The binder covered a patch of Aeromonas excisionase where hydrophobic side chains from helices and a strand lay beside a loop bearing acidic residues. The binder itself was an antibody Fv, made of a heavy and a light variable domain.

Target sequence: MPDAIPLSTYLSTIEITDRDTINKRIQRGIWQLGVHIVNVDGVKERWVNIAEVTKWAMKNSSHAA

Starting design: VH: QVQLVQSGAEVKKPGASVKVSCKASGYTSTDNNIHWVRQAPGQGLEWMGRIGDYPIALKYAPRLQDRVTMTRDTSTSTVYMELSSLRSEDTAVYYCARVTKKNPTSFAYWGQGTTVTVSS VL: DVVMTQSPLSLPVTLGQPASISCKSSQSLVDSKGKKRLNWFQQRPGQSPRRLIYEGSNRASGVPDRFSGSGSGTDFTLKISRVEAEDVGVYYCMQKTPFSVTFGQGTRLEIK

Computed backbone of the complex, before any changes:
Amino acid sequence: MPDAIPLSTYLSTIEITDRDTINKRIQRGIWQLGVHIVNVDGVKERWVNIAEVTKWAMKNSSHAA
Amino acid sequence: QVQLVQSGAEVKKPGASVKVSCKASGYTSTDNNIHWVRQAPGQGLEWMGRIGDYPIALKYAPRLQDRVTMTRDTSTSTVYMELSSLRSEDTAVYYCARVTKKNPTSFAYWGQGTTVTVSS
Amino acid sequence: DVVMTQSPLSLPVTLGQPASISCKSSQSLVDSKGKKRLNWFQQRPGQSPRRLIYEGSNRASGVPDRFSGSGSGTDFTLKISRVEAEDVGVYYCMQKTPFSVTFGQGTRLEIK
């Protein structure tokens, strides 16, 4: 199982259609660059750290939006 | 031509479990999420949950989360829905359904349905 | 949870006449880009549900143009301009997010 997946793969996997949802998580500090969202050298698309997002989701299951 | 083919009808006693399969075939550009929806006789539709390729895709309806388990066999493109501690109220037709990548807010494809009857 | 309320629940219609089904949601179904997460399904007797309308107003492939969807916010409508015998069945509205899928109660359309 990969440690990270492309952001586009995460969105389709969760069935999120409004990317603004992710932008708001980052803007509000709920998700952090370098923790939940990572850059990979030489790759334009951001990636989602599966371990960190899973940990976040389990901790916030009653409050996730 | 995407097809969702489900396993056959089941008759169960209260307290037993049932495991329904849904096999996907044909070309699709969507990811591999499968949803389950059930319909009691003469009643409306109730969403049960979703399963995909990644653990984070797994989501159960809160009303059923204590009794439903969804699993996947990637080698056969088959998903399973298991409902335990069956009650007569679980008598229903169980459907699997898929979204498309383009329209993930809609169920574009439905299985033929699996009738599960729970009776003493 | 998003509550979906249909009216009427029973809809007897004369062949060739129009029919209209209302669906109201407890929350807005419109995202920040104006997309509507509202769907209409038809279920003929003894069959699986069939998608009619997605994203509020888009007809699915193979759906006759006598079916149309409209509305925004919390109020949506399915219209059949001229009811045919093959339209008998139950019609459901549905909303879907990554975390919640809820259906209306269904509207049973019958030929009187």
């Amino acid at each position: 199982m990969p440690d990270a997946i492309p952001l586009s793969t995460y969105l389709s996997t969760i069935e999120i259609t409004d990317r603004d949802t992710i932008n708001k998580r980052i803007q509000r500090g709920i998700w952090q660059l370098g923790v939940h969202i990572v850059n990979v050298d030489g790759v334009k698309e951001r990636w989602v750290n599966i371990a960190e997002v899973t940990k976040w989701a389990m901790k916030n299951s009653s409050h996730a939006a | 031509q995407v097809q969702l083919v489900q396993s056959g009808a089941e008759v169960k006693k209260p307290g037993a479990s049932v495991k329904v399969s849904c096999k996907a075939s044909g070309y699709t550009s969507t990811d591999n999420n499968i949803h389950w929806v059930r319909q009691a006789p003469g009643q409306g539709l109730e969403w049960m949950g979703r399963i995909g390729d990644y653990p984070i895709a797994l989501k159960y309806a809160p009303r059923l989360q204590d009794r439903v388990t969804m699993t996947r066999d990637t080698s056969t493109s088959t998903v399973y829905m298991e409902l335990s501690s069956l009650r007569s109220e679980d008598t229903a037709v169980y459907y699997c359904a898929r979204v498309t990548k383009k329209n993930p807010t809609s169920f574009a494809y439905w299985g033929q349905g699996t009738t599960v009857t729970v009776s003493s | 949870d998003v509550v979906m309320t249909q009216s009427p629940l029973s809809l007897p219609v004369t062949l060739g006449q129009p029919a209209s089904i209302s669906c109201k949601s407890s929350q807005s179904l419109v995202d920040s880009k104006g997309k509507k997460r509202l769907n209409w399904f038809q279920q003929r007797p003894g069959q699986s549900p069939r998608r009619l309308i997605y994203e509020g107003s888009n007809r699915a492939s193979g759906v006759p143009d006598r079916f149309s969807g409209s509305g925004s916010g919390t109020d949506f409508t399915l219209k059949i301009s001229r009811v045919e015998a093959e339209d008998v069945g139950v019609y459901y509205c549905m909303q879907k997010t990554p975390f919640s899928v809820t259906f209306g109660q269904g509207t049973r359309l019958e030929i009187k």

Every structure and outcome here was predicted by computer, and none was measured in an assay. Binder positions carry H: for heavy or L: for light, target residues have no prefix, and numbering runs sequentially along each chain rather than by an antibody scheme. Each mutant was built on the running best and compared with it.

The first mutant was T to Q at position H:105, in CDR-H3, where threonine grazed T17. The predicted effect on binding was neutral, so the starting design stayed. Glutamine hydrogen-bonded to the E15 backbone, while contact with I14 passed from L:P98 to H:R50. A new hydrogen bond may only repay the cost of displacing water.

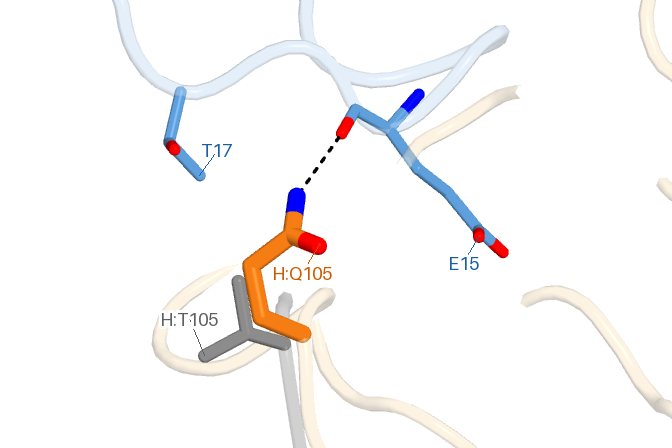
T to Q at position H:105 beside E15 and T17, with the old side chain gray, the new one orange and target residues blue. Here and below, any dashes link polar atoms that lie close in one sampled model; some don't hold up in repeat predictions, and the text doesn't count them.

Next came D to Y at position H:31, in CDR-H1, with I to F at position H:56, in CDR-H2. Aspartate had brushed S12, and isoleucine had rested against I14 and V53. The short version: likely better binding, and the pair became the running best. Tyrosine lay against S12 and hydrogen-bonded to its backbone. Phenylalanine reached I5, Y10, T13, I14, I50, V53 and T54, plausibly filling this largely hydrophobic surface better, though neither mutation was tested alone.

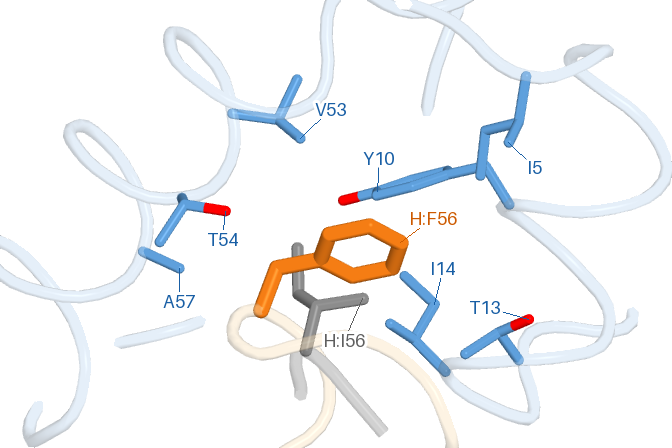
I to F at position H:56, among I5, Y10, T13, I14, V53, T54 and A57.

P to K at position H:104, in CDR-H3, was paired with K to R at position L:96, in CDR-L3. Proline had touched E15 and T17, and lysine had formed a salt bridge with E15. The change seemed to hurt predicted binding and was dropped. H:K104 hydrogen-bonded to S12 and still met E15 but left T17, while L:R96 kept the salt bridge. Losing proline's rigidity or crowding E15 could have been responsible.

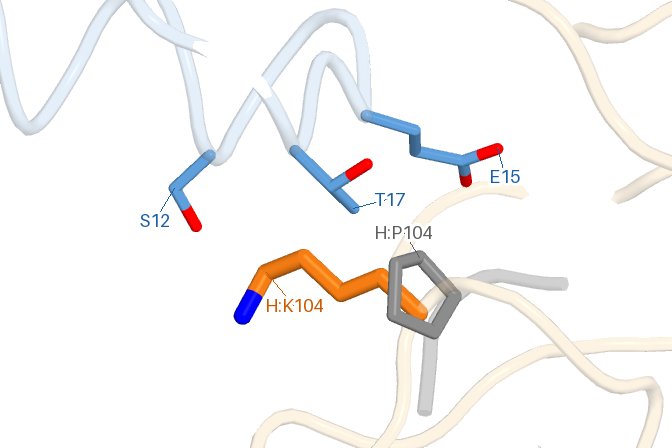
P to K at position H:104, near S12, E15 and T17.

Y to F at position H:31 came with D to G at position H:53. Tyrosine had contacted S12 and bonded to its backbone, while aspartate had scarcely reached M1. The computed effect on binding was neutral, leaving the running best in place. Phenylalanine stayed against S12 without the hydrogen bond, and glycine made no lasting contact, suggesting that this bond was dispensable.

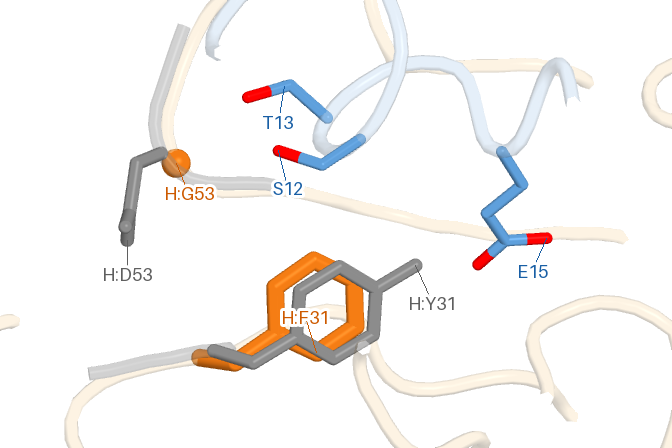
Y to F at position H:31 and D to G at position H:53, with S12, T13 and E15.

Another mutant combined Y to Q at position H:54, in CDR-H2, with V to R at position H:99, in CDR-H3. Tyrosine had covered M1, I5, T13 and I50, and valine had sat against E15. In short, binding was likely far worse, and the pair was discarded. Glutamine only skimmed T13. Arginine bonded to the S12 backbone and formed a salt bridge with E15, but H:R50 lost its own. Both lost aromatic packing and competition around E15 were plausible costs.

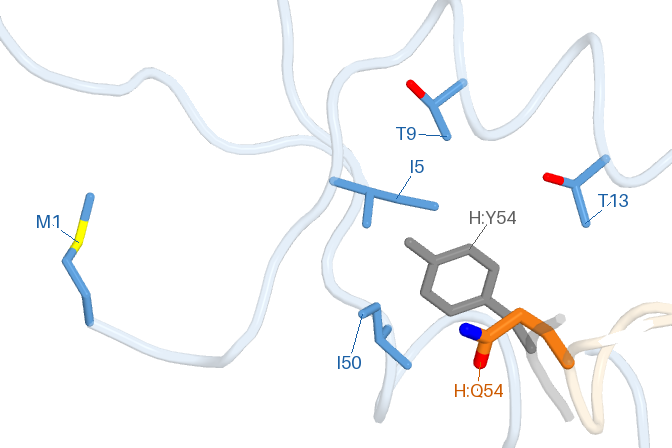
Y to Q at position H:54, with M1, I5, T9, T13 and I50.

R to D at position H:50 replaced a CDR-H2 arginine that formed a salt bridge with E15. The change seemed to hurt modelled binding, so arginine stayed. Aspartate put a negative charge close to that glutamate, and repulsion probably contributed.

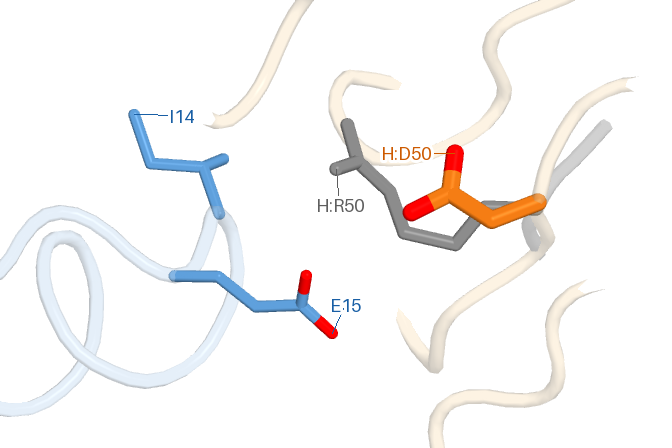
R to D at position H:50, beside I14 and E15.

P to Y at position H:104 revisited the proline lying against E15 and T17. The predicted effect on binding was neutral, and proline was retained. Tyrosine spread across S12, E15, I16 and T17, and H:Y31 gained packing and a hydrogen bond with E15. The contacts did not explain why this wider coverage brought no gain.

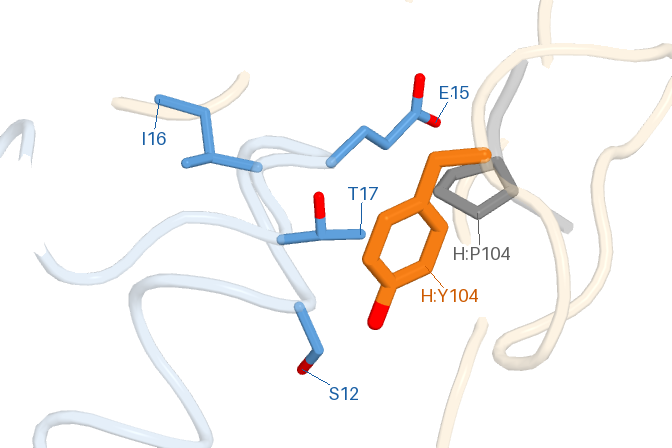
P to Y at position H:104, with S12, E15, I16 and T17.

V to I at position H:99 accompanied F to L at position L:99, in CDR-L3. Valine had touched E15, while phenylalanine had no consistent contact in the running best. The short version: likely no change in binding, and neither was kept. Isoleucine still met E15 and leucine found no stable partner, so these conservative swaps apparently preserved the interface.

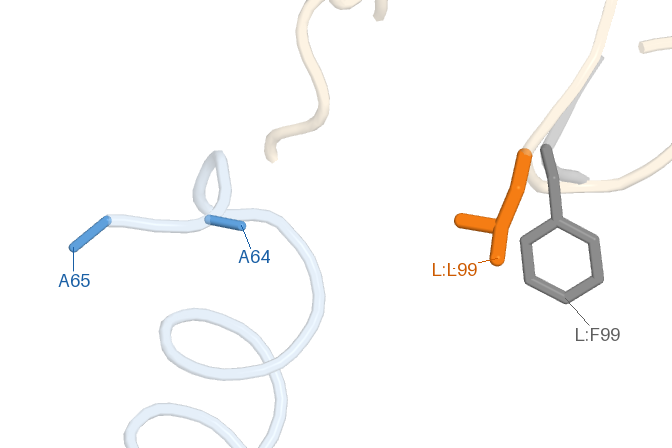
F to L at position L:99, with A64 and A65.

F to N at position H:56 replaced the ring nestled among I5, Y10, T13, I14, I50, V53 and T54. The change seemed to hurt predicted binding severely and was rejected. The mutant could not be placed reliably on the target. A small polar amide was presumably a poor substitute on so hydrophobic a surface.

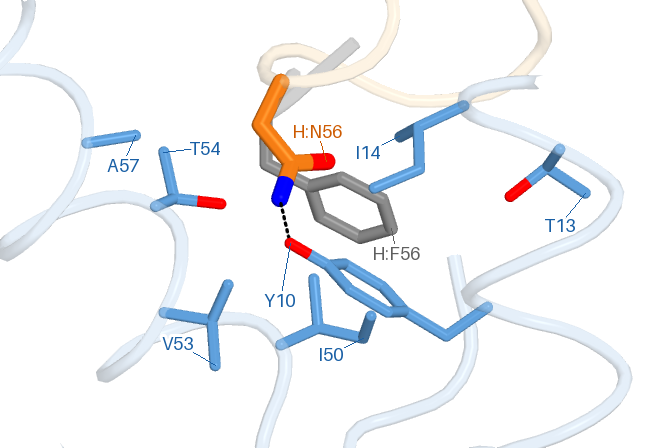
F to N at position H:56, with Y10, T13, I14, I50, V53, T54 and A57.

P to L at position L:98 altered a CDR-L3 residue that leaned on I16. The computed effect on binding was detrimental, so proline stayed. Leucine touched both I14 and I16, and H:Y31 and H:H35 gained contacts with E15. These additions did not explain the decline, though proline may have held the loop in a useful shape.

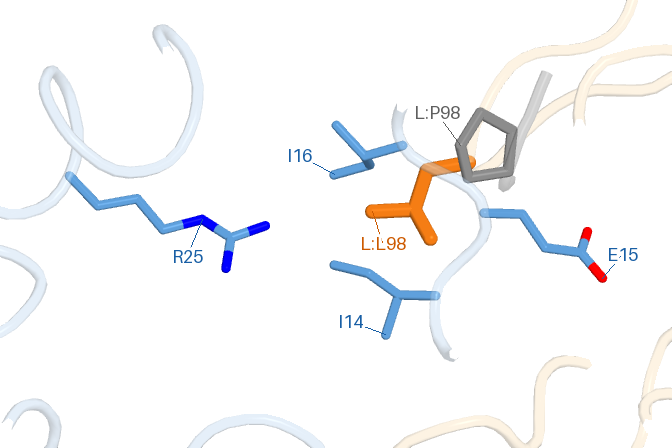
P to L at position L:98, near I14, E15, I16 and R25.

F to L at position H:56 was joined by P to M at position H:104. Phenylalanine had spanned the hydrophobic surface, and proline had met E15 and T17. In brief, binding was likely worse, and the running best stood. Leucine retained only Y10, and H:Y54 lost I50, while methionine touched S12, E15 and T17. Reduced hydrophobic packing was a plausible cause, but methionine's share could not be separated.

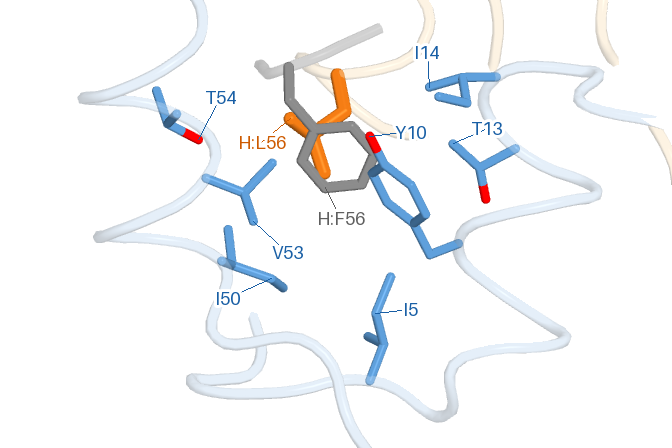
F to L at position H:56, among I5, Y10, T13, I14, I50, V53 and T54.

N to T at position H:33 changed a CDR-H1 asparagine that hydrogen-bonded to E15 and the T13 backbone. The change seemed to help predicted binding, and this mutant became the running best. Threonine kept the T13 bond and packed against E15 instead of bonding to it. Elsewhere, H:Y54 reached T9, the H:F56 backbone hydrogen-bonded to T54, and L:K33 in CDR-L1 formed a salt bridge with D18, while H:R50 lost its bridge to E15. The compact side chain may have let the whole interface settle differently.

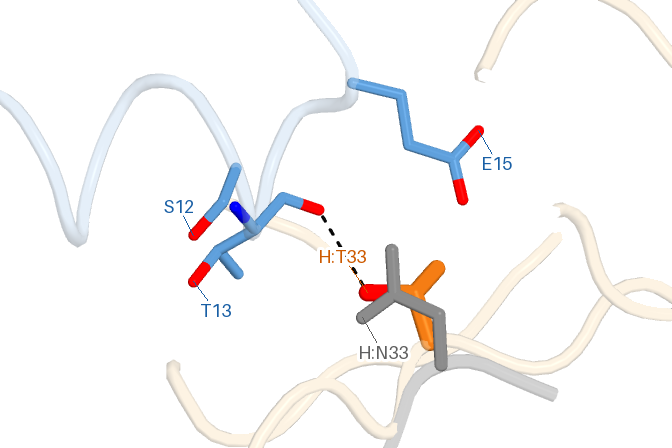
N to T at position H:33, beside S12, T13 and E15.

R to W at position H:50 was then combined with P to R at position H:104. By now the arginine only grazed I14, while proline still met E15 and T17. The predicted effect on binding was strongly detrimental, and both were dropped. No dependable bound arrangement emerged, so there were no contacts to explain the loss. Either bulky replacement might have disturbed the fit.

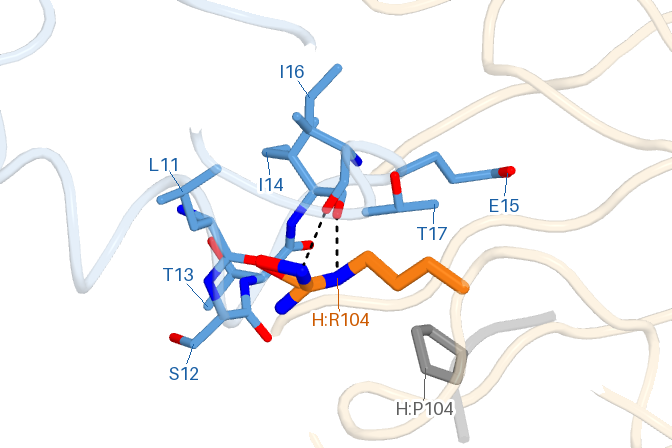
P to R at position H:104, with the target stretch from L11 to T17.

R to L at position H:50 changed only that arginine, with its glancing contact to I14. The short version: likely far worse binding, so arginine remained. Again the binder's placement was uncertain. So slight a contact could not account for the loss. Arginine may instead have supported neighboring loops or supplied positive charge near the acidic target loop, which would also fit the aspartate and tryptophan mutants.

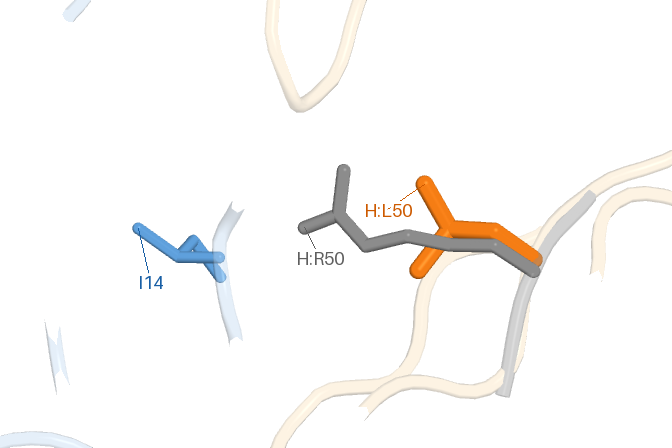
R to L at position H:50 near I14, with the mutant laid onto the earlier design's pose.

Y to S at position H:54 came with V to N at position H:99. Tyrosine had rested on M1, I5, T9 and I50, and valine on E15. The change seemed to hurt modelled binding greatly and was not kept. The complex could not be modelled with confidence. Lost nonpolar packing was a reasonable guess, but these positions had again changed together, so neither could take the blame alone.

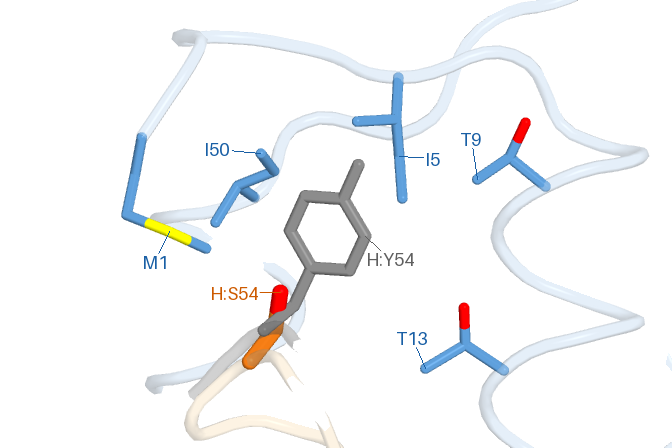
Y to S at position H:54, with M1, I5, T9, T13 and I50.

N to R at position H:32 altered a CDR-H1 residue with no persistent target contact. The computed effect on binding was neutral, and the running best was unchanged. Arginine found no partner either, probably because this position lay too far from the target.

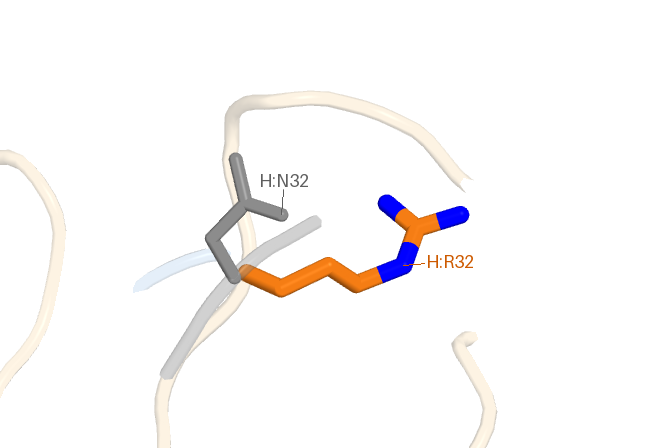
N to R at position H:32, with no target residue close enough to be drawn.

The overall best design carried D to Y at position H:31, N to T at position H:33 and I to F at position H:56. Its predicted binding was far better than that of the start, and its interface was modelled with moderate confidence.

Final design: VH: QVQLVQSGAEVKKPGASVKVSCKASGYTSTYNTIHWVRQAPGQGLEWMGRIGDYPFALKYAPRLQDRVTMTRDTSTSTVYMELSSLRSEDTAVYYCARVTKKNPTSFAYWGQGTTVTVSS VL: DVVMTQSPLSLPVTLGQPASISCKSSQSLVDSKGKKRLNWFQQRPGQSPRRLIYEGSNRASGVPDRFSGSGSGTDFTLKISRVEAEDVGVYYCMQKTPFSVTFGQGTRLEIK

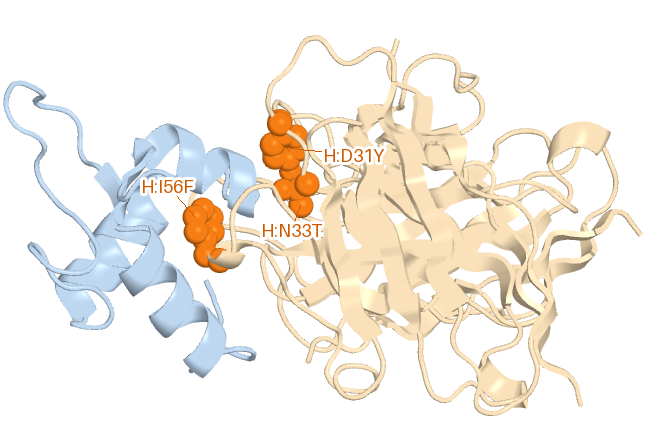
The whole final complex, with the target pale blue, the binder pale orange and side chains that differ from the start as orange spheres.

For this target, the predictions favored aromatic CDR-H2 side chains on the hydrophobic surface. The clearest case was phenylalanine at H:56, among I5, Y10, I14, I50 and V53. Tyrosine at H:54 covered the adjoining M1 and T9, although its support came only from paired mutations. Around E15, they favored compact threonine at H:33, in a setting of hydrogen bonds from H:Y31 and H:H35, packing from H:V99 and H:P104, and a salt bridge from L:K96. L:K33 paired with nearby D18. They also favored keeping arginine at H:50, even without its salt bridge, and proline at L:98 against I14 and I16.

The predictions argued against a small polar residue at H:56, an acidic or hydrophobic one at H:50, and leucine at L:98. They also disfavored making H:54 smaller while making H:99 polar or charged. Position H:104 tolerated tyrosine, but long flexible side chains there appeared only in pairs that fared worse. Simply adding contacts or positive charge around the acidic loop did not reliably improve predicted binding.